# Design review: a minibinder for archaeal peptidyl-tRNA hydrolase

The target is an archaeal peptidyl-tRNA hydrolase, an enzyme that frees tRNA from unfinished peptides.

Target sequence: MLKQVIIIRSDLKMGKGKLAAEAAHASLAAFLKAKEEDRQKWIEGGMKKIVLKVGSEKELVSVFQKLKKEKLPAELIADRGLTQISPGTKTAIGCGPIEEKKIDKITGKMKLL

Starting binder, 80 residues: GRSFRGLSRRERQAVEIFDEYIERFAKVVDEDGGNSPEARRVKEAAVREFRELFSDAEPNSDDYYLFVALLMAIYALLDQ

Predicted starting complex, target first:
């Protein structure tokens, strides 16, 4: 079974619109890194998405490094100039679509948003 | 920073359109809520542009699956 995992910084206190925008950017960026076979299976299987949270930029970057070490299709999203947060601030990760078993050992115990 | 290396012209155009409409949608949702007439109008405009950009995409091609993913991302935003 395939899924896409989105990881958001809850400490940034983003409004609903901005949160949705960051999640959408992360989803697209990860999709563009995924294998074509996995994209097709994911779409046909209902496009399961899981949204998780972390409490700091340090934790976000740490999870990203683990995903890259495992060669998973992941992208780290940086803010482009929000009035509330500094430009270049890391805000989100997208990962997948990918087989659940490949990502669960890294993200399986993380908290849901 | 997003990386655009290896993207086709259509893929780059899709990302540019997506980024523009997502930022517009975010502003409208934060100001007016996700169910406002303006939020719906922004969604419909984005969908129209993607349909046009992908009008000649062959079924089950890479471009077809990208188009589906873009549409579903936009719809997910409006279900908030």
């Amino acid at each position: 079974m395939l899924k896409q995992v989105i990881i958001i910084r809850s400490d940034l206190k983003m409004g609903k619109g901005k949160l949705a925008a960051e999640a959408a950017h992360a989803s697209l960026a990860a999709f563009l890194k995924a294998k074509e076979e996995d994209r097709q299976k994911w779409i046909e299987g209902g496009m399961k998405k899981i949204v998780l949270k972390v409490g700091s930029e340090k934790e976000l970057v740490s999870v990203f490094q683990k995903l890259k070490k495992e060669k998973l299709p992941a992208e780290l999203i940086a803010d482009r100039g929000l009035t509330q947060i500094s430009p270049g601030t890391k805000t989100a990760i997208g990962c997948g679509p990918i087989e659940e078993k490949k990502i669960d050992k890294i993200t399986g115990k993380m908290k849901l948003l | 920073g997003r990386s655009f290396r290896g993207l086709s012209r259509r893929e780059r155009q899709a990302v540019e359109i997506f980024d523009e409409y997502i930022e517009r949608f975010a502003k409208v949702v934060d100001e007016d809520g996700g169910n406002s007439p303006e939020a719906r109008r922004v969604k419909e405009a984005a969908v129209r542009e993607f349909r046009e950009l992908f009008s000649d995409a062959e079924p089950n091609s890479d471009d077809y699956y990208l188009f589906v993913a873009l549409l579903m991302a936009i719809y997910a935003l409006l279900d908030q």

The site is mostly helical, running from target Gly15 to Lys49, with Arg80 on a nearby loop. The binder faces it mainly with helices 1 and 3. All structures and binding outcomes here are computed, not measured. Each trial mutates the baseline, meaning the best binder so far.

## 1. p.Gly1Ser/p.Ile22Val

From what the model says, p.Gly1Ser/p.Ile22Val likely enhances binding. In helix 1, Val22 keeps isoleucine's contacts with target Ala21 and His25 and adds Ala24. Binder Glu23 also gains a hydrogen bond to His25, and binder Asp19 now rests against it. Terminal residue 1 only grazes the target before and after, so a closer fit of helix 1 is the likelier explanation. Both mutations enter the baseline.

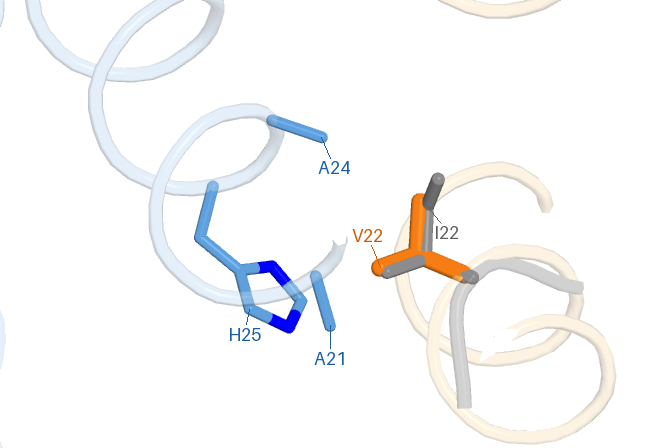
The p.Ile22Val mutation beside target Ala21, Ala24 and His25, with the old side chain gray, the new one orange and target residues blue. The close-ups each come from a single predicted structure, whose polar contacts are dashed; the text follows the consensus of the predictions, so the two can differ.

## 2. p.Leu7Ile/p.Leu70Ala/p.Gln80Glu

Judged against the baseline, the p.Leu7Ile/p.Leu70Ala/p.Gln80Glu variant's predicted hold is far looser, and it has no reliable placement. In the baseline, loop residue Leu7 touches target Leu32, Leu70 in helix 3 covers target Leu28, and terminal Gln80 meets target Ala20. Shortening Leu70 may uncover hydrophobic surface, though the altered branching at 7 or the new charge at 80 could contribute.

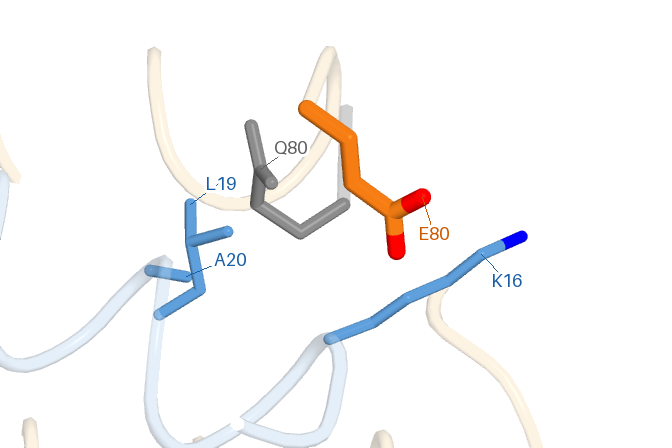
The p.Gln80Glu mutation near target Lys16, Leu19 and Ala20.

## 3. p.Asp62Leu/p.Tyr65Trp/p.Leu66Met

With p.Asp62Leu/p.Tyr65Trp/p.Leu66Met, the binder is expected to hold much less firmly, and its position becomes uncertain. Leucine removes the like-charge pairing of Asp62 with target Glu36. However, tryptophan is bulkier than Tyr65, which lies against target Gln40, Ile43 and Glu44, and methionine is more flexible than Leu66, which sits on target Phe31 and Leu32. Either could unsettle helix 3.

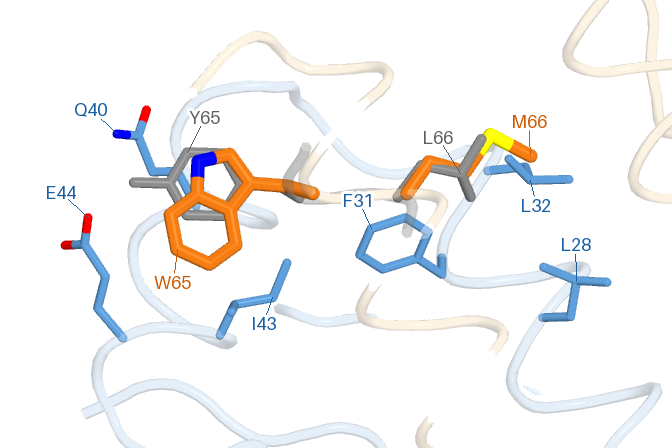
The p.Tyr65Trp and p.Leu66Met mutations near target Phe31, Leu32, Gln40, Ile43 and Glu44.

## 4. p.Ala69Leu/p.Met72Glu/p.Ala76Glu

For p.Ala69Leu/p.Met72Glu/p.Ala76Glu, predicted binding improves over the baseline. Along helix 3, Ala69 reaches only target Phe31, whereas leucine also meets Leu28 and Trp42. Glu72 retains methionine's contact with target Met47. Ala76 has no consistent partner, but Glu76 forms a salt bridge with target Lys49. Fuller hydrophobic packing and the charge pair may both help, and all three mutations are kept.

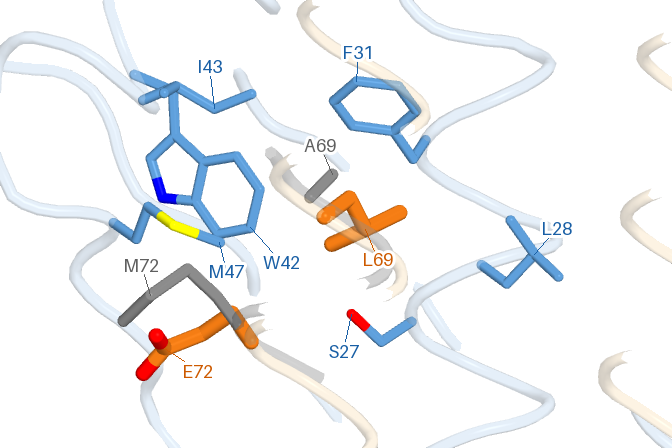
The p.Ala69Leu and p.Met72Glu mutations near target Leu28, Phe31, Trp42 and Met47.

## 5. p.Leu66Ile/p.Glu76Gly

With p.Leu66Ile/p.Glu76Gly, the modelled hold loosens sharply, leaving no dependable binding mode. Glycine cannot make the salt bridge to target Lys49 and tends to destabilize helices. Isoleucine branches closer to the backbone than Leu66 and may fit target Phe31 and Leu32 less well.

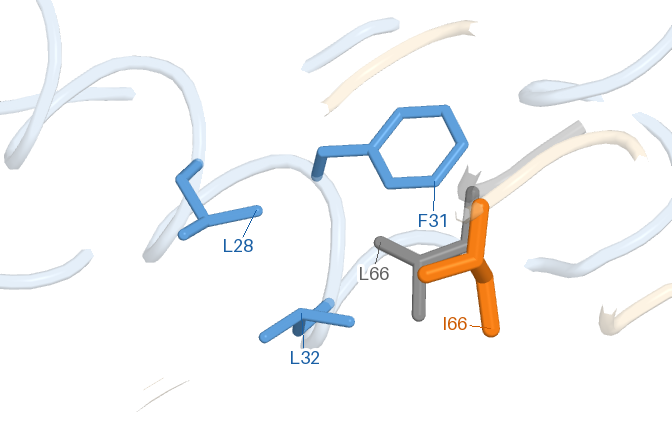
The p.Leu66Ile mutation beside target Leu28, Phe31 and Leu32.

## 6. p.Glu11Tyr/p.Glu23Trp/p.Asp62Tyr

The model suggests that p.Glu11Tyr/p.Glu23Trp/p.Asp62Tyr greatly diminishes binding, and it cannot place the variant with confidence. Baseline Glu23, although near target Glu22, forms a salt bridge with target Lys18 and a hydrogen bond with His25. Tryptophan gives up that charge pairing. The tyrosines also add bulk where Glu11 meets target Leu32 and Asp62 meets target Glu36.

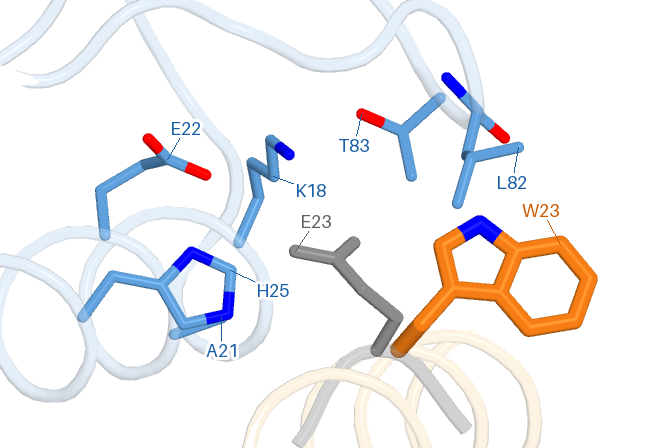
The p.Glu23Trp mutation, overlaid on the baseline pose, near target Lys18, Glu22 and His25.

## 7. p.Glu23Arg/p.Val29Ile

Compared with the baseline, p.Glu23Arg/p.Val29Ile has a far looser predicted hold and no trustworthy pose. Arginine might suit target Glu22, but it turns the attraction to target Lys18 into a likely repulsion. Isoleucine only modestly enlarges Val29, which touches target Gly17, so the charge reversal is the stronger suspect.

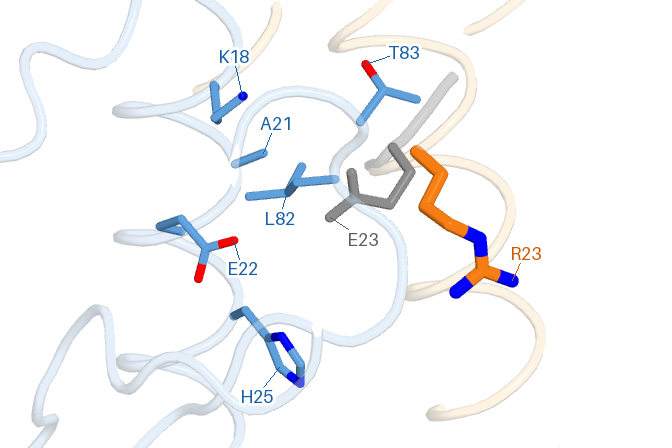
The p.Glu23Arg mutation near target Lys18, Glu22 and His25.

## 8. p.Glu11Met/p.Phe18Tyr/p.Val22Leu

With p.Glu11Met/p.Phe18Tyr/p.Val22Leu, the binder is predicted to hold less firmly. Tyr18 keeps phenylalanine's contacts with target Ala24 and Leu28 and adds a hydrogen bond to the Ala24 backbone, while Leu22 has the same partners as valine. Binder Tyr65 gains a hydrogen bond to target Gln40. Yet Met11 loses target Leu32, and binder Glu23 loses target Lys18, His25 and Leu82. The larger side chains may shift helix 1 at a cost the new bonds do not repay.

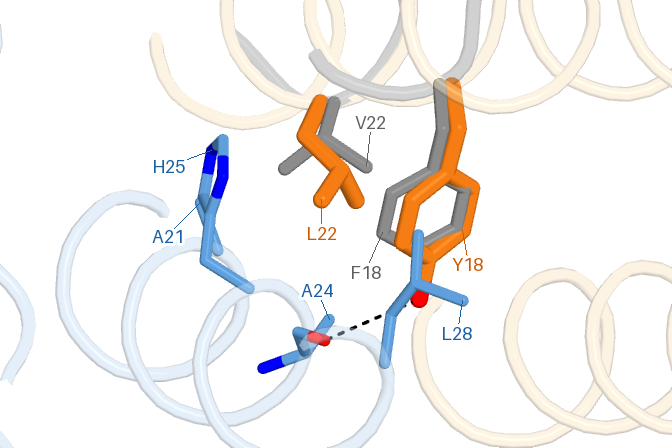
The p.Val22Leu and p.Phe18Tyr mutations beside target Ala21, Ala24, His25 and Leu28.

## 9. p.Glu11Asp/p.Phe18Gln/p.Asp30Glu

For p.Glu11Asp/p.Phe18Gln/p.Asp30Glu, computed binding deteriorates steeply, and the docking is unresolved. Baseline Asp30 hydrogen-bonds to the backbone of target Lys16, Gly17 and Lys18, and also to Gln84. Such backbone bonds depend on exact reach, which glutamate may overshoot. Glutamine also replaces the ring lying on target Ala24 and Leu28 with a polar group, and Asp11 may fall short of target Leu32.

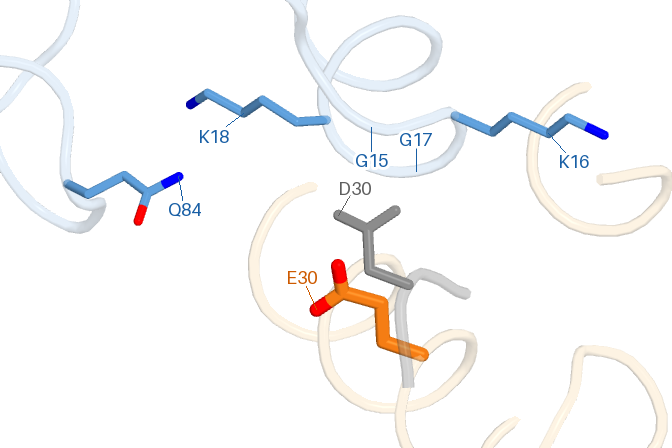
The p.Asp30Glu mutation near target Gly15, Lys16, Gly17, Lys18 and Gln84.

## 10. p.Asp19Glu/p.Asp30Val

With p.Asp19Glu/p.Asp30Val, the predicted hold loosens drastically, and no convincing complex emerges. Valine's side chain cannot accept the hydrogen bonds that Asp30 takes from the target backbone. Glutamate preserves the charge of Asp19, which pairs with target Arg80, but moves it farther out from helix 1.

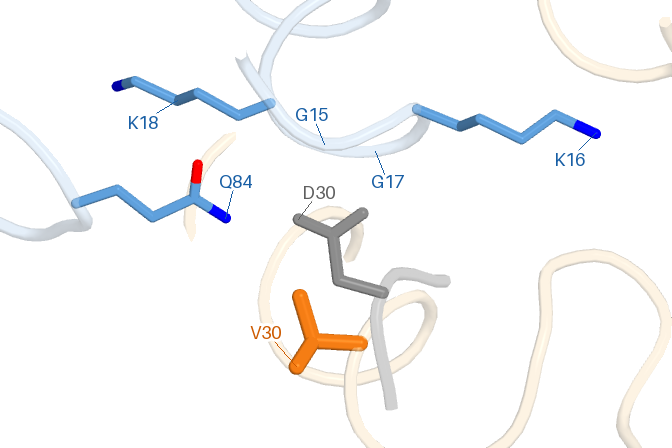
The p.Asp30Val mutation, overlaid on the baseline pose, near target Lys16, Gly17 and Lys18.

## 11. p.Ala26Gly/p.Asp62Thr/p.Tyr65Phe

From what the model says, p.Ala26Gly/p.Asp62Thr/p.Tyr65Phe likely diminishes binding. Thr62 replaces the like-charge pairing with a hydrogen bond to target Glu36. Phe65 stays on target Gln40 and Ile43 but loses Glu44, tyrosine's hydrogen-bond partner. Gly26 only brushes target Gly17, where alanine sits snugly, and binder Glu23 slips off target Leu82. A more flexible, less well seated helix 1 is one possible cause.

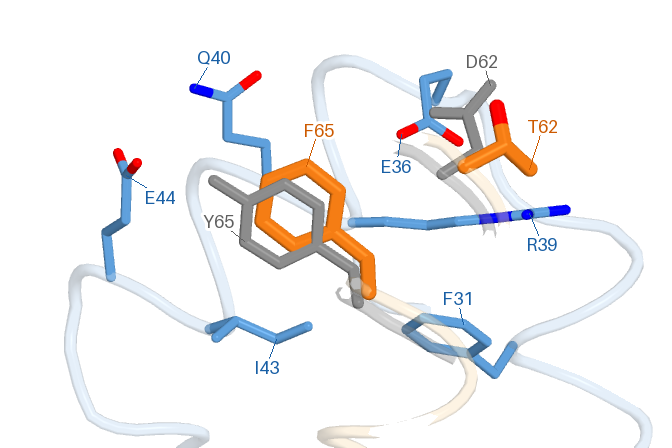
The p.Tyr65Phe and p.Asp62Thr mutations near target Glu36, Gln40, Ile43 and Glu44.

## 12. p.Glu11Asn/p.Ala26Pro/p.Asn60His

Judged against the baseline, the p.Glu11Asn/p.Ala26Pro/p.Asn60His variant's modelled hold is much looser, with its placement in doubt. Proline within helix 1 removes a backbone hydrogen bond and could distort the stretch facing target Gly17. Asn11 also shortens the side chain touching target Leu32, while loop residue Asn60 has only a glancing contact with target Glu44 to lose.

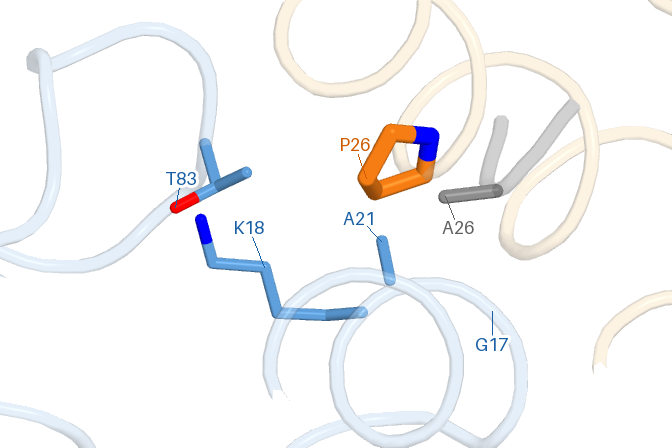
The p.Ala26Pro mutation near target Gly17, Lys18 and Ala21.

## 13. p.Glu23Gln/p.Asp62Trp/p.Glu72Leu

With p.Glu23Gln/p.Asp62Trp/p.Glu72Leu, the binder is expected to hold far less firmly, and no clear pose results. Glutamine keeps the shape of Glu23 but lacks the charge that pairs with target Lys18. Tryptophan adds considerable bulk beside target Glu36. Leucine seems chemically reasonable against target Met47, but its own effect cannot be separated.

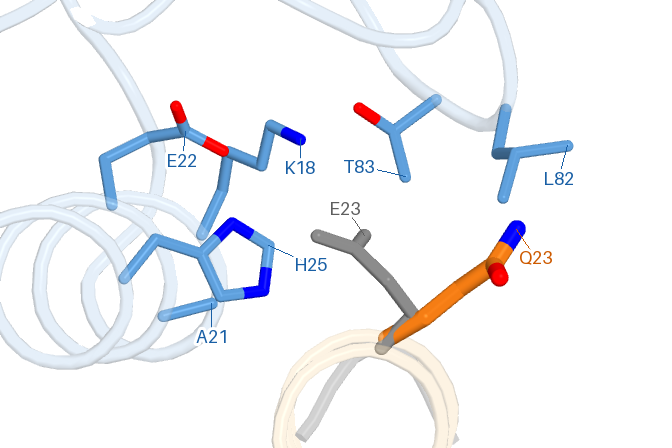
The p.Glu23Gln mutation, overlaid on the baseline pose, near target Lys18, Glu22 and His25.

## 14. p.Asp30Asn/p.Leu69Ile/p.Leu70Tyr

For p.Asp30Asn/p.Leu69Ile/p.Leu70Tyr, predicted binding falls well below the baseline, without a credible arrangement. Neutral asparagine should accept the target's backbone hydrogen bonds less strongly than Asp30. Ile69 reshapes the side chain fitted against target Leu28, Phe31 and Trp42, and Tyr70 may crowd Leu28. Both contacting helices change, so the cause remains open.

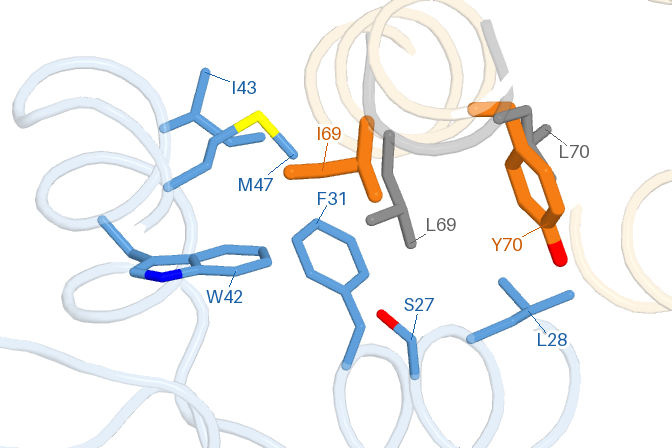
The p.Leu69Ile and p.Leu70Tyr mutations, overlaid on the baseline pose, near target Leu28, Phe31 and Trp42.

## 15. p.Leu7His/p.Asp19Glu/p.Ala26Lys

With p.Leu7His/p.Asp19Glu/p.Ala26Lys, the computed hold loosens greatly, and the binder's location is unclear. Lysine puts a long, charged chain where Ala26 lies close to target Gly17, and histidine makes the contact with target Leu32 more polar. Glu19 again lengthens the partner of target Arg80, but both of its appearances involve other potentially disruptive mutations.

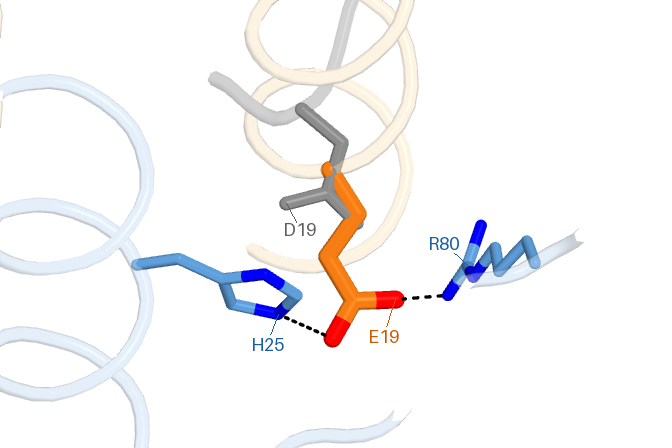
The p.Asp19Glu mutation near target His25 and Arg80.

## 16. p.Tyr65Phe/p.Ala73Leu

According to the model, p.Tyr65Phe/p.Ala73Leu likely enhances binding. Ala73 makes no consistent contact, whereas leucine reaches target Ser27 and Leu28, extending the hydrophobic face of helix 3. This plausibly outweighs Phe65 losing target Glu44 and binder Val22 losing target Ala24. The hydroxyl at 65 thus appears dispensable, which points toward the other mutations in trial 11. Both mutations are carried forward.

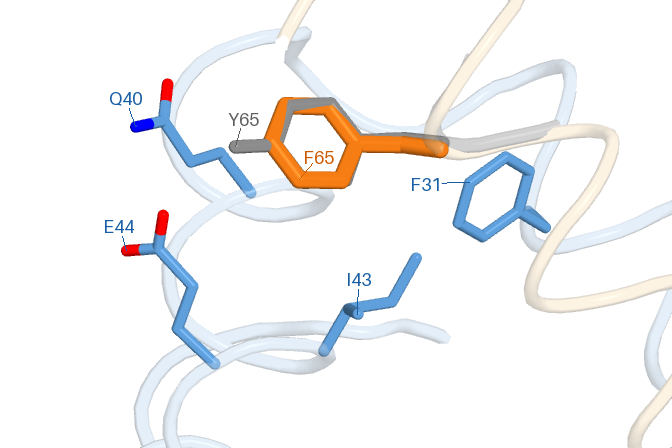
The p.Tyr65Phe mutation near target Phe31, Gln40, Ile43 and Glu44.

## 17. p.Phe4Asn/p.Val29Ile/p.Asp62Pro

Against the baseline, the p.Phe4Asn/p.Val29Ile/p.Asp62Pro variant's predicted hold is firmer. Pro62 still touches target Glu36 without the like-charge pairing, and proline is often tolerated near the start of a helix, as here in helix 3. Charge removal is not enough in itself, since earlier variants with a neutral residue at 62 fare worse. Ile29 keeps the contact with target Gly17, supporting arginine as the problem in trial 7. Loop residue 4 has no regular partner in either form. All three mutations are kept.

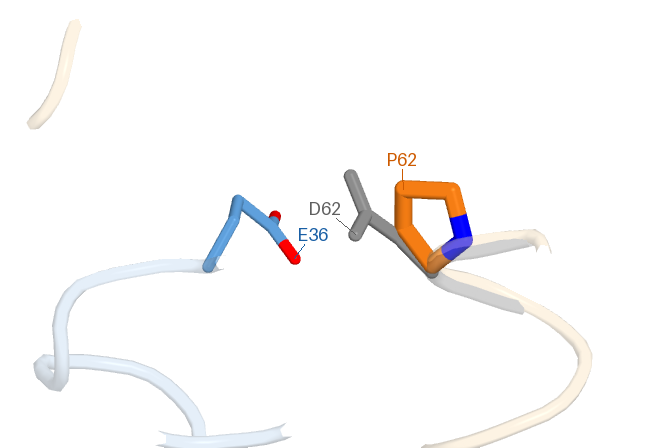
The p.Asp62Pro mutation beside target Glu36.

## What the target wants from a binder

The best design combines the mutations of trials 1, 4, 16 and 17. It has a confidently modelled interface and is predicted to bind far better than the start.

Final binder: SRSNRGLSRRERQAVEIFDEYVERFAKVIDEDGGNSPEARRVKEAAVREFRELFSDAEPNSPDYFLFVLLLELIYELLDQ

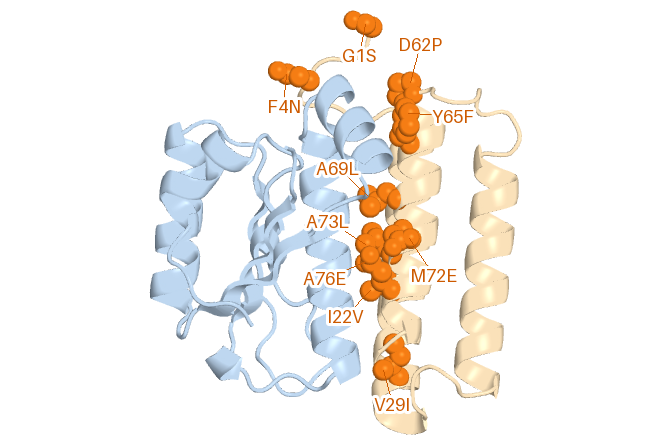
The final complex, with the target pale blue, the binder pale orange and side chains that differ from the start shown as orange spheres.

Because mutations come in groups, the preference at any one position is an inference. The predictions favor a continuous hydrophobic face on helix 3. Binder leucines 66, 69, 70 and 73 cover the target patch around Leu28, Phe31, Leu32 and Trp42, flanked by binder Phe65 on target Ile43 and binder Leu77 on target Ala20 and Ala24. At the edges, they favor an acid at 76 for target Lys49 and a compact, uncharged proline at 62 beside target Glu36.

On helix 1, they favor phenylalanine at 18 against target Ala24 and Leu28, valine at 22 against target Ala21 and His25, and alanine at 26 with valine or isoleucine at 29 against target Gly17. Binder Asp19 and Glu23 hydrogen-bond to target His25, Glu23 pairs with target Lys18, and Asp30 engages the backbone of target Lys16 and Gly17. Binder Leu7 and Glu11 cover target Leu32.

The predictions argue against replacing Glu23 or Asp30, even conservatively, against glycine, proline or lysine at 26, and against large aromatics at 62. They favor enlarging alanines beside uncovered hydrophobic surface, as at 69 and 73, over reshaping leucines that already fit.